# Side-chain substitutions in a minibinder for glucosidase 2 subunit beta

The target was glucosidase 2 subunit beta from Passeriformes, possibly a single domain of it.

Target sequence: MDFGPEGEFSYLYNQCWELGTSEYLYRLCPFQRVTQRPKNGGAETNLGLWGSWAGPEGDKFGAQKYEGGTGCWQGPNRATTVRLRCGRDTAVTAASEPSRCEYLLELETPAACREPDTPGHEEHDEL

Starting binder: MKIKFTKKQRKKAKRVVRRIVKYAGIKKFVKQFASALKKQGQLNKIIKKAIKSVKKAKKPTKRTLNKLATIILKLIKAAEKK

All structures and binding effects described here were predicted by computation, not measured.

## The target's Pro110 and Tyr13 surfaces

The first mutant changed the binder's Ile20 and Tyr23 to Arg, and Phe29 to Asn. Ile20 had rested on target Tyr11 and Pro110, Tyr23 on target Cys86, Arg88, Pro110 and Cys113, and Phe29 on target Tyr11. The predicted interaction lost much strength against the starting design, which remained the current lead. No reliable complex emerged, probably because polar groups had replaced three side chains covering largely nonpolar surface.

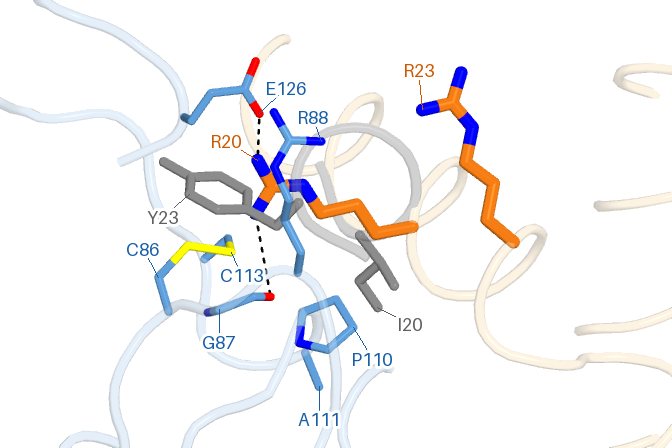
Ile20 to Arg and Tyr23 to Arg near target Cys86, Arg88, Pro110 and Cys113, with old side chains gray, new ones orange and target residues blue. These views use one predicted model apiece and draw its polar contacts as dashes; the discussion ignores those that don't recur across predictions.

Next, binder Lys28, salt-bridged to target Asp89, became Arg; Ala79, against target Phe3 and Tyr13, became Leu; and Lys82, without a lasting contact, became Gln. Carrying these, the binder formed a stronger predicted interaction and became the current lead. Arg28 kept the bridge and lay against target Arg88 despite their shared charge, Leu79 additionally reached target Ser10, and Gln82 hydrogen-bonded to target Tyr13. Any of these could have helped.

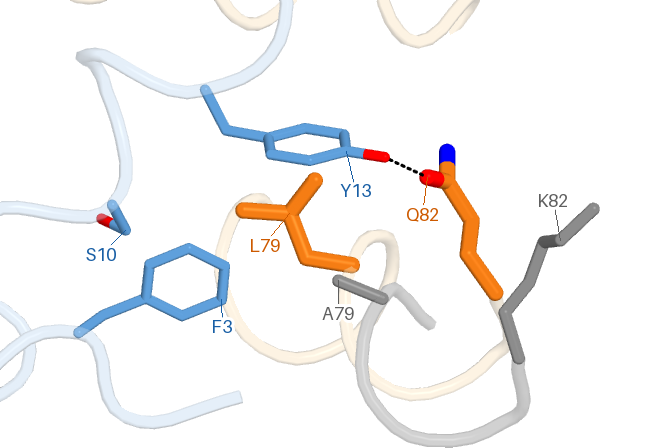
Ala79 to Leu and Lys82 to Gln beside target Phe3, Ser10 and Tyr13.

Another mutant combined Arg15 to Glu, Gln40 to Asn and Leu75 to Ile. These binder positions had, respectively, paired with target Glu6, grazed target Tyr13 and Asn14, and covered target Ser10 and Tyr11. Applied to the current lead, the substitutions strongly disfavored predicted binding and were dropped. The complex could not be modelled with confidence; repulsion between binder Glu15 and target Glu6 was a plausible contributor.

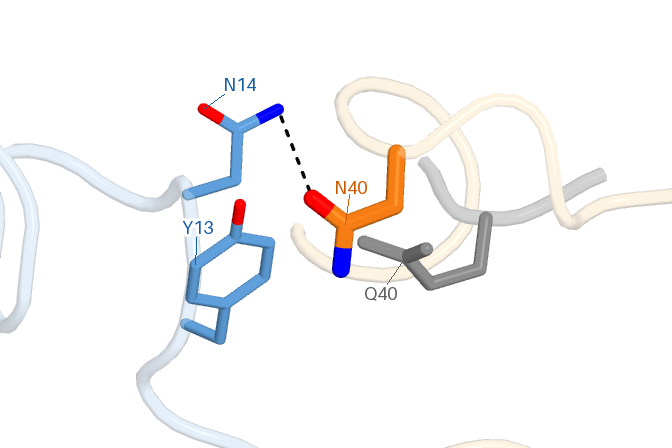
Gln40 to Asn near target Tyr13 and Asn14.

Binder Lys14 to Arg, at a position with no persistent target contact, accompanied Ile76 to Leu and Leu79 to Val. Ile76 had only skimmed target Glu6, Gly7 and Ser10, while Leu79 met target Phe3, Ser10 and Tyr13. Given these substitutions, the mutant was expected to bind far better than the current lead, and replaced it. Arg14 stayed free, Leu76 settled onto target Phe3, Gly7 and Ser10, and Val79 retained target Phe3 and Tyr13. The reshaped pair may have seated helix 4 better.

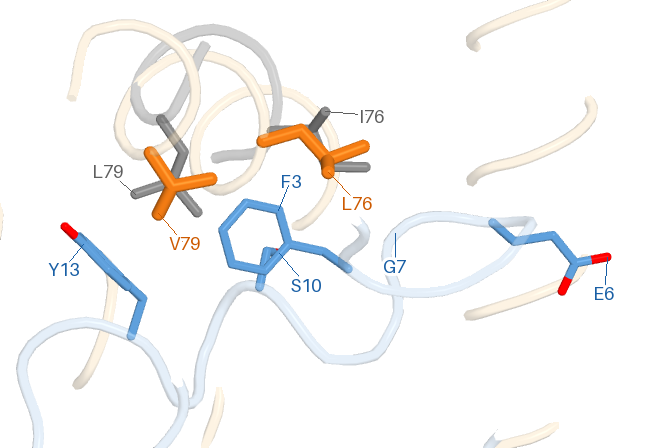
Leu79 to Val and Ile76 to Leu beside target Phe3, Gly7, Ser10 and Tyr13.

## Around target Arg88 and Asp89

Binder Ala24, touching target Arg88, became Gly; Lys12, marginally near target Pro5 and Glu6, became Arg; and Ser35, with no stable contact, also became Arg. The modelled interaction lost considerable strength, and the mutant was discarded. Arg12 remained marginal and Arg35 hydrogen-bonded to target Gln15, but Gly24 scarcely reached the target, and binder Arg28 and Gln32 lost contacts with target Arg88. Glycine may have removed useful packing and loosened helix 1.

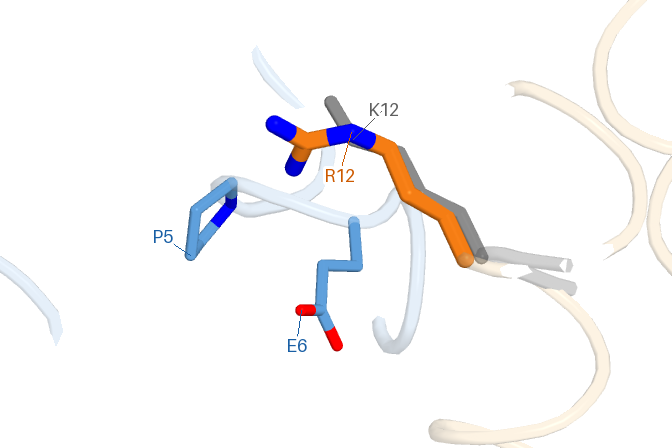
Lys12 to Arg near target Pro5 and Glu6, with the old binder laid onto the new pose.

Binder Arg28 to Gly and Ala36 to Gly were tried with Gln82 to Asn. Arg28 had engaged target Arg88 and Asp89, Ala36 target Tyr11, and Gln82 target Tyr13. This binder formed a weaker predicted interaction than the current lead and was not kept. Asn82 preserved its contact, whereas both glycines largely lost theirs. Binder Lys31 took up a salt bridge to target Asp89, but this apparently did not offset the lost packing or a more flexible helix 2.

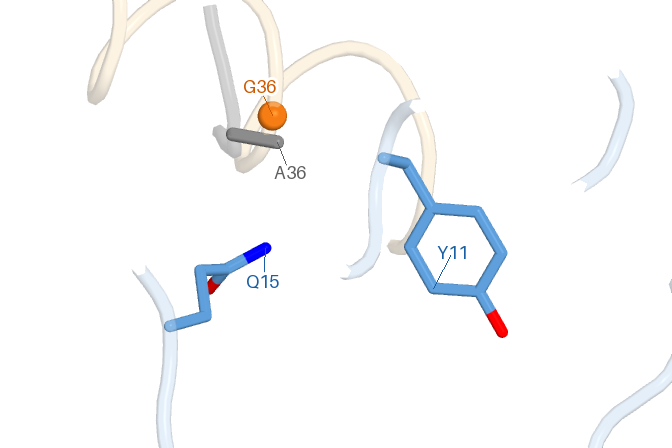
Ala36 to Gly beside target Tyr11 and Gln15.

A further mutant changed binder Arg28, the partner of target Arg88 and Asp89, to Leu, along with Leu76 to Val and Val79 to Ile, both on the surface around target Phe3. The set heavily disfavored computed binding and was abandoned. Leu28 still touched both partners without a salt bridge, and Ile79 added target Ser10, but Val76 merely brushed that serine. Valine was probably too short for position 76.

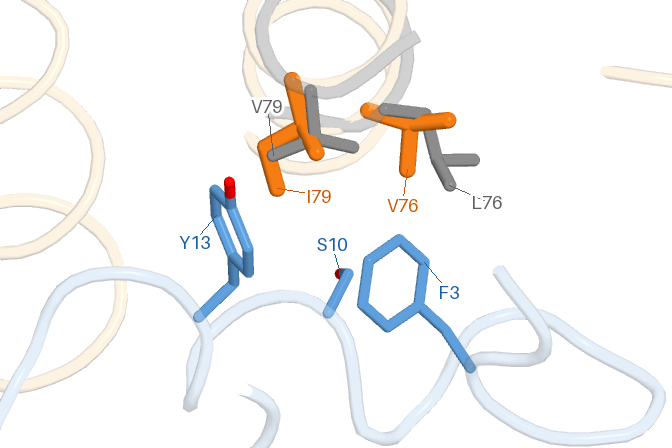
Val79 to Ile and Leu76 to Val near target Phe3, Ser10 and Tyr13, with the old binder laid onto the new pose.

Binder Gln32, hydrogen-bonded to target Thr90 and the backbone of target Arg88, then became Asn. Arg28, at target Arg88 and Asp89, reverted to Lys, and Leu76, on target Phe3, Gly7 and Ser10, to Ile. The mutant was expected to fall short of the current lead in binding, so the lead stood. Asn32 bonded to target Tyr11 and Gln15 instead, Lys28 kept only its salt bridge, and Ile76 lost target Gly7. The new bonds seemingly did not repay these losses.

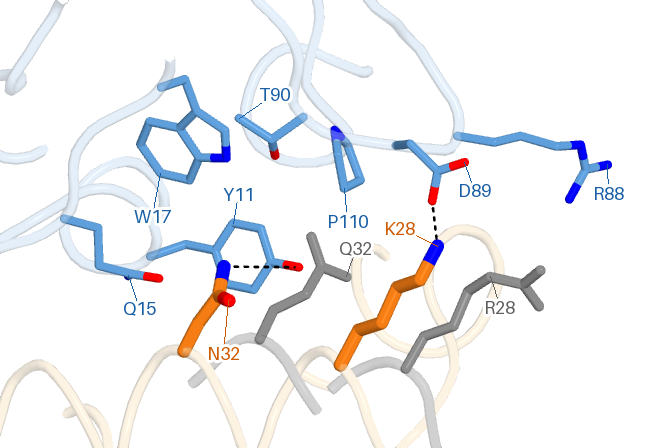
Gln32 to Asn and Arg28 to Lys near target Tyr11, Gln15, Arg88, Asp89 and Thr90.

Binder Ala24 to Arg, facing target Arg88, came with Phe33 to Leu and Leu75 to Val, both at residues contacting target Tyr11. The predicted interaction weakened sharply, leaving the current lead in place. No dependable binding mode was found. Arg24 could have crowded and repelled target Arg88, while the smaller side chains probably covered the tyrosine less well.

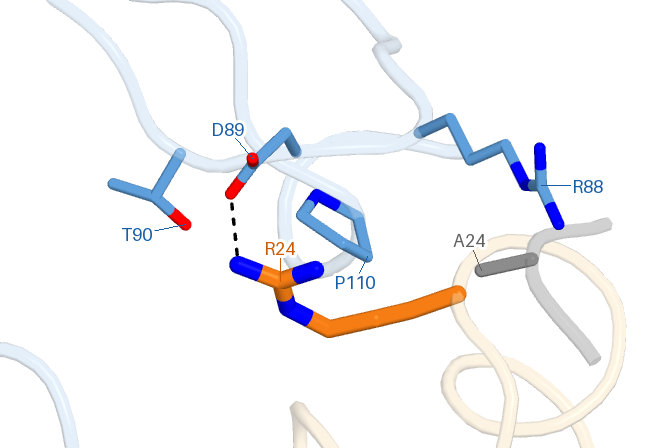
Ala24 to Arg beside target Arg88, Asp89, Thr90 and Pro110.

The next substitutions were Lys22 to Arg, Gln32 to Met and Ile72 to Phe. Binder Lys22 had hardly reached target Glu126, and Ile72 hardly reached target Glu6 and Ser10; Gln32 had bonded to target Arg88 and Thr90 and leaned on target Asp89 and Pro110. With these substitutions the computed interaction was stronger, and the mutant became the current lead. Arg22 lay on target Pro116, Met32 spanned target Tyr11 and Pro110, and Phe72 covered target Gly7, whose lack of a side chain leaves room for a ring. The added nonpolar contact may have outweighed the lost hydrogen bonds.

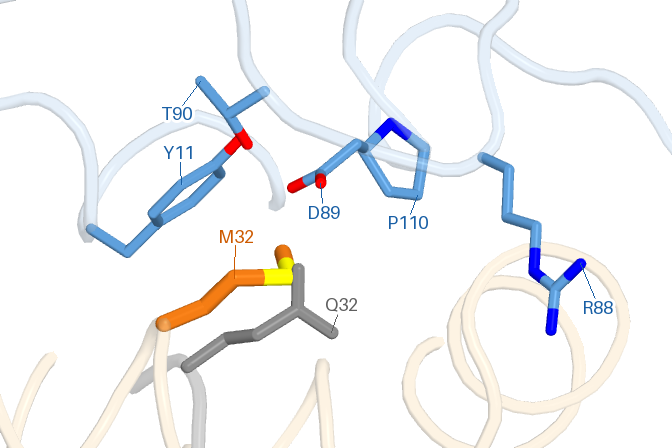
Gln32 to Met among target Tyr11, Arg88, Asp89, Thr90 and Pro110.

## The target's Ser10–Tyr11 helix

Binder Leu75, on target Ser10 and Tyr11, became Arg; Arg15, paired with target Glu6, became Asn; and Lys39, at the edge of target Asn14 and Gln15, became Thr. Together these disfavored predicted binding and were not retained. Arg75 hydrogen-bonded to the backbone of target Tyr11 and Tyr13, but Thr39 held no contact and Asn15 almost none. The missing salt bridge was a likely cost.

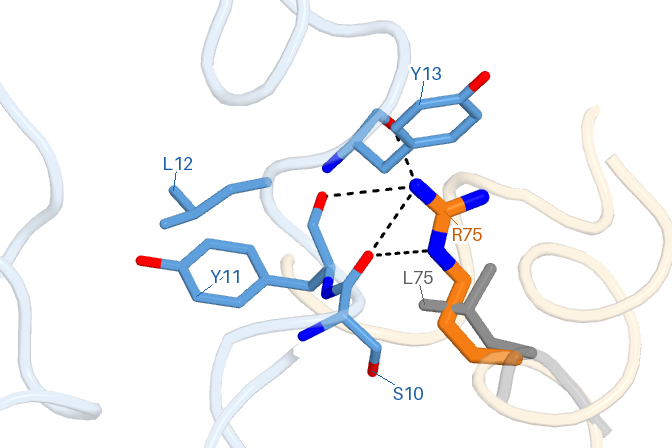
Leu75 to Arg beside target Ser10, Tyr11 and Tyr13.

Binder Met32 to Phe and Phe33 to Lys altered two neighbors of target Tyr11, the former also touching target Pro110, while Leu76 to Met altered a contact with target Gly7. This mutant was expected to bind far less well than the current lead and was set aside. Its placement on the target was uncertain. A rigid ring may have fitted position 32 poorly, and Lys33 would have introduced charge into a nonpolar cluster.

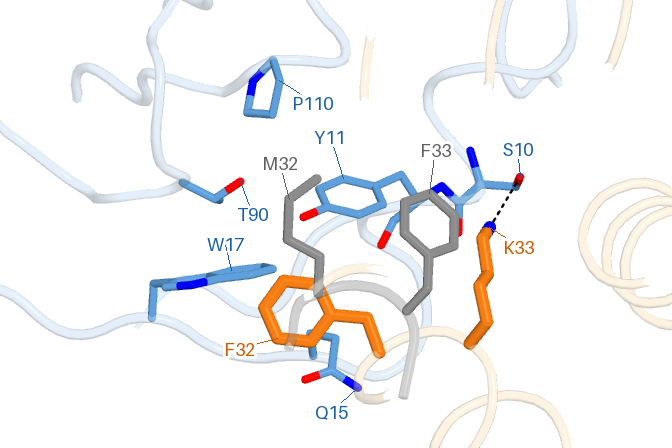
Met32 to Phe and Phe33 to Lys near target Tyr11, Gln15 and Pro110.

Binder Met32, between target Tyr11 and Pro110, was next changed to Gly. Lys39, just reaching target Asn14 and Gln15, became Arg, and Leu75, over target Ser10 and Tyr11, became Tyr. The modelled interaction lost a great deal of strength, and the current lead was unchanged. Arg39 and Tyr75 both hydrogen-bonded to the target, including its Asn14, yet Gly32 lost target Pro110, and binder Tyr75 and Ala36 no longer packed against target Tyr11. Peripheral bonds apparently could not replace central packing.

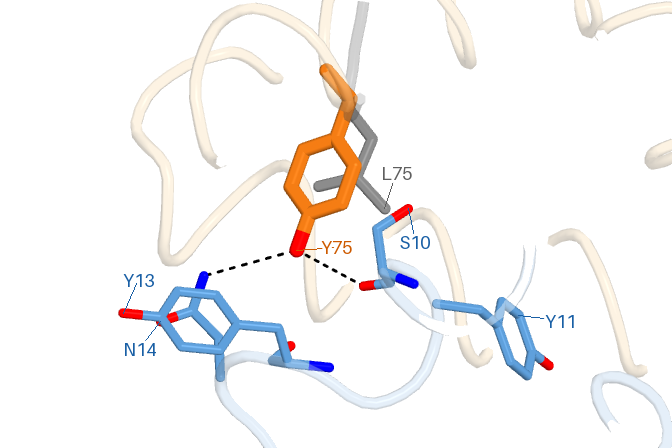
Leu75 to Tyr beside target Ser10, Tyr11, Tyr13 and Asn14.

Another mutant joined binder Lys8 to Gln, away from the interface, with Arg28 to His, at target Arg88 and Asp89, and Leu75 to Glu, at target Ser10 and Tyr11. Its predicted interaction roughly matched that of the current lead, which was retained. Gln8 stayed free, and His28 kept both contacts while binder Lys31 supplied the salt bridge to target Asp89. Glu75 preserved its packing and added hydrogen bonds to both partners. Gains and losses may have balanced.

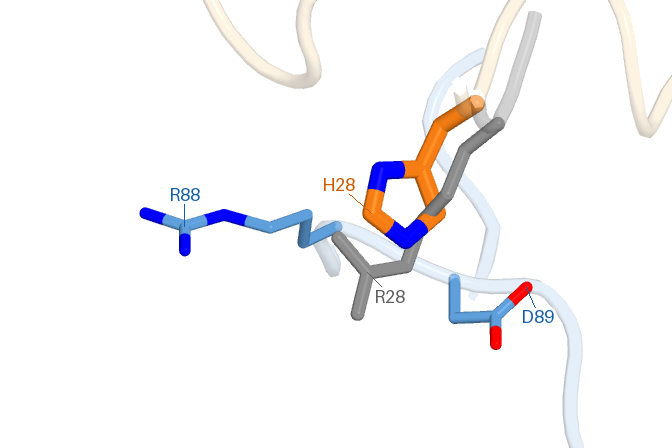
Arg28 to His beside target Arg88 and Asp89.

## The target's Pro110–Pro116 stretch

Binder Arg19 to Tyr came with Ile20 to Glu and Phe72 to Leu. Arg19 had formed salt bridges with target Glu6 and Glu8 and a hydrogen bond to the backbone of target Cys113; Ile20 had covered target Pro110, and Phe72 target Gly7. The substitutions greatly disfavored predicted binding and were dropped. No credible complex was obtained, plausibly because a positive anchor had vanished and a carboxylate now faced proline.

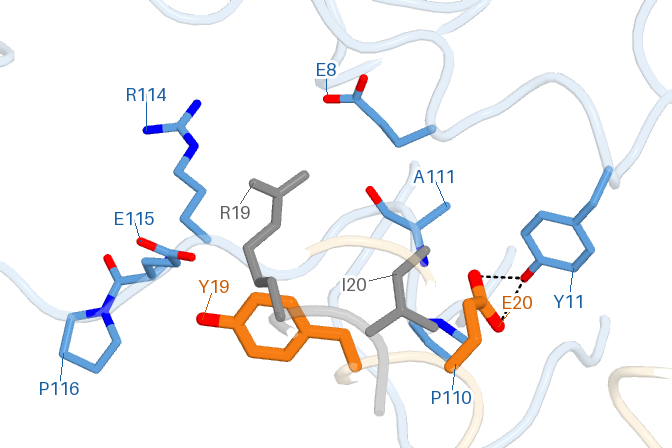
Arg19 to Tyr and Ile20 to Glu near target Glu8, Tyr11, Pro110 and Glu115.

Binder Arg22, on target Pro116, became Val; Phe33, on target Tyr11, became Glu; and Gln82, on target Tyr13, became Thr. The mutant was expected to fall far short of the current lead in binding and was rejected. Thr82 kept its contact, Val22 nearly lost the proline, and Glu33 disengaged. Loss of the ring was a likely cause, since every mutant lacking Phe33 fared poorly, although each carried other substitutions.

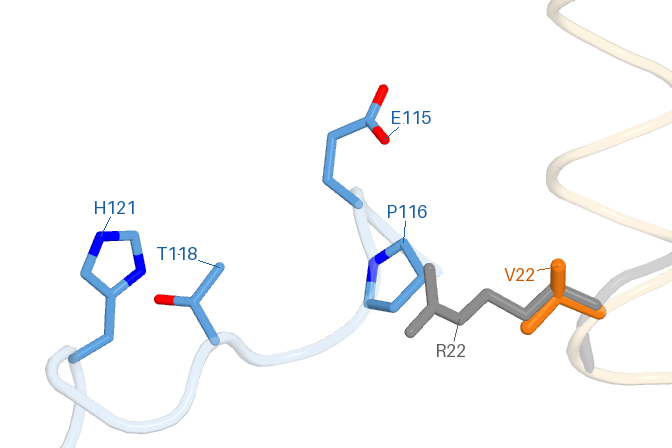
Arg22 to Val near target Glu115 and Pro116.

## The interface as a whole

The best design carried Lys14 to Arg, Lys22 to Arg, Lys28 to Arg, Gln32 to Met, Ile72 to Phe, Ile76 to Leu, Ala79 to Val and Lys82 to Gln. Its interface was modelled confidently, and its predicted binding far exceeded that of the starting design.

Best binder: MKIKFTKKQRKKARRVVRRIVRYAGIKRFVKMFASALKKQGQLNKIIKKAIKSVKKAKKPTKRTLNKLATIFLKLLKAVEKQ

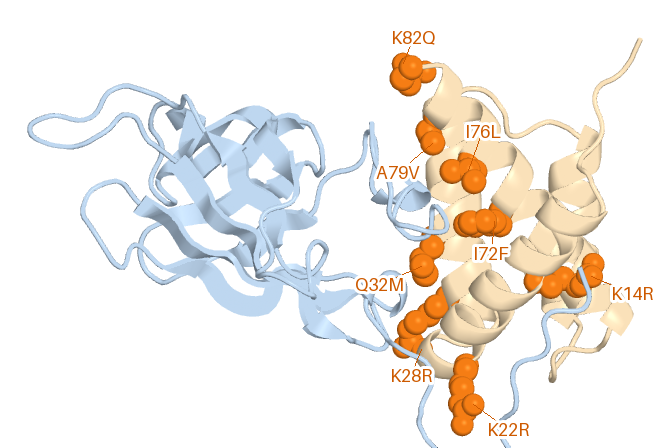
The whole final complex, with the target pale blue, the binder pale orange and side chains that differ from the start as orange spheres.

Because substitutions came in threes, individual preferences remained inferences. The predictions favored nonpolar cover of target Tyr11 and Pro110 by binder Ile20, Ala24, Met32, Phe33 and Ala36, with binder Tyr23 on target Cys86 and Cys113. They favored positive charge at binder positions 15 and 19, opposite target Glu6 and Glu8, and long side chains at 22, over target Pro116, and at 28, by target Arg88 and Asp89, where His was also tolerated. On helix 4, they favored Phe72 and Leu76 over target Gly7, Val79 against target Phe3 and Tyr13, and Leu75, or possibly Glu, on target Ser10 and Tyr11.

The predictions argued against charge at binder positions 20, 24 and 33, glycine in the contacting helices, β-branched residues at 75 and 76, and trading central packing for hydrogen bonds at the rim.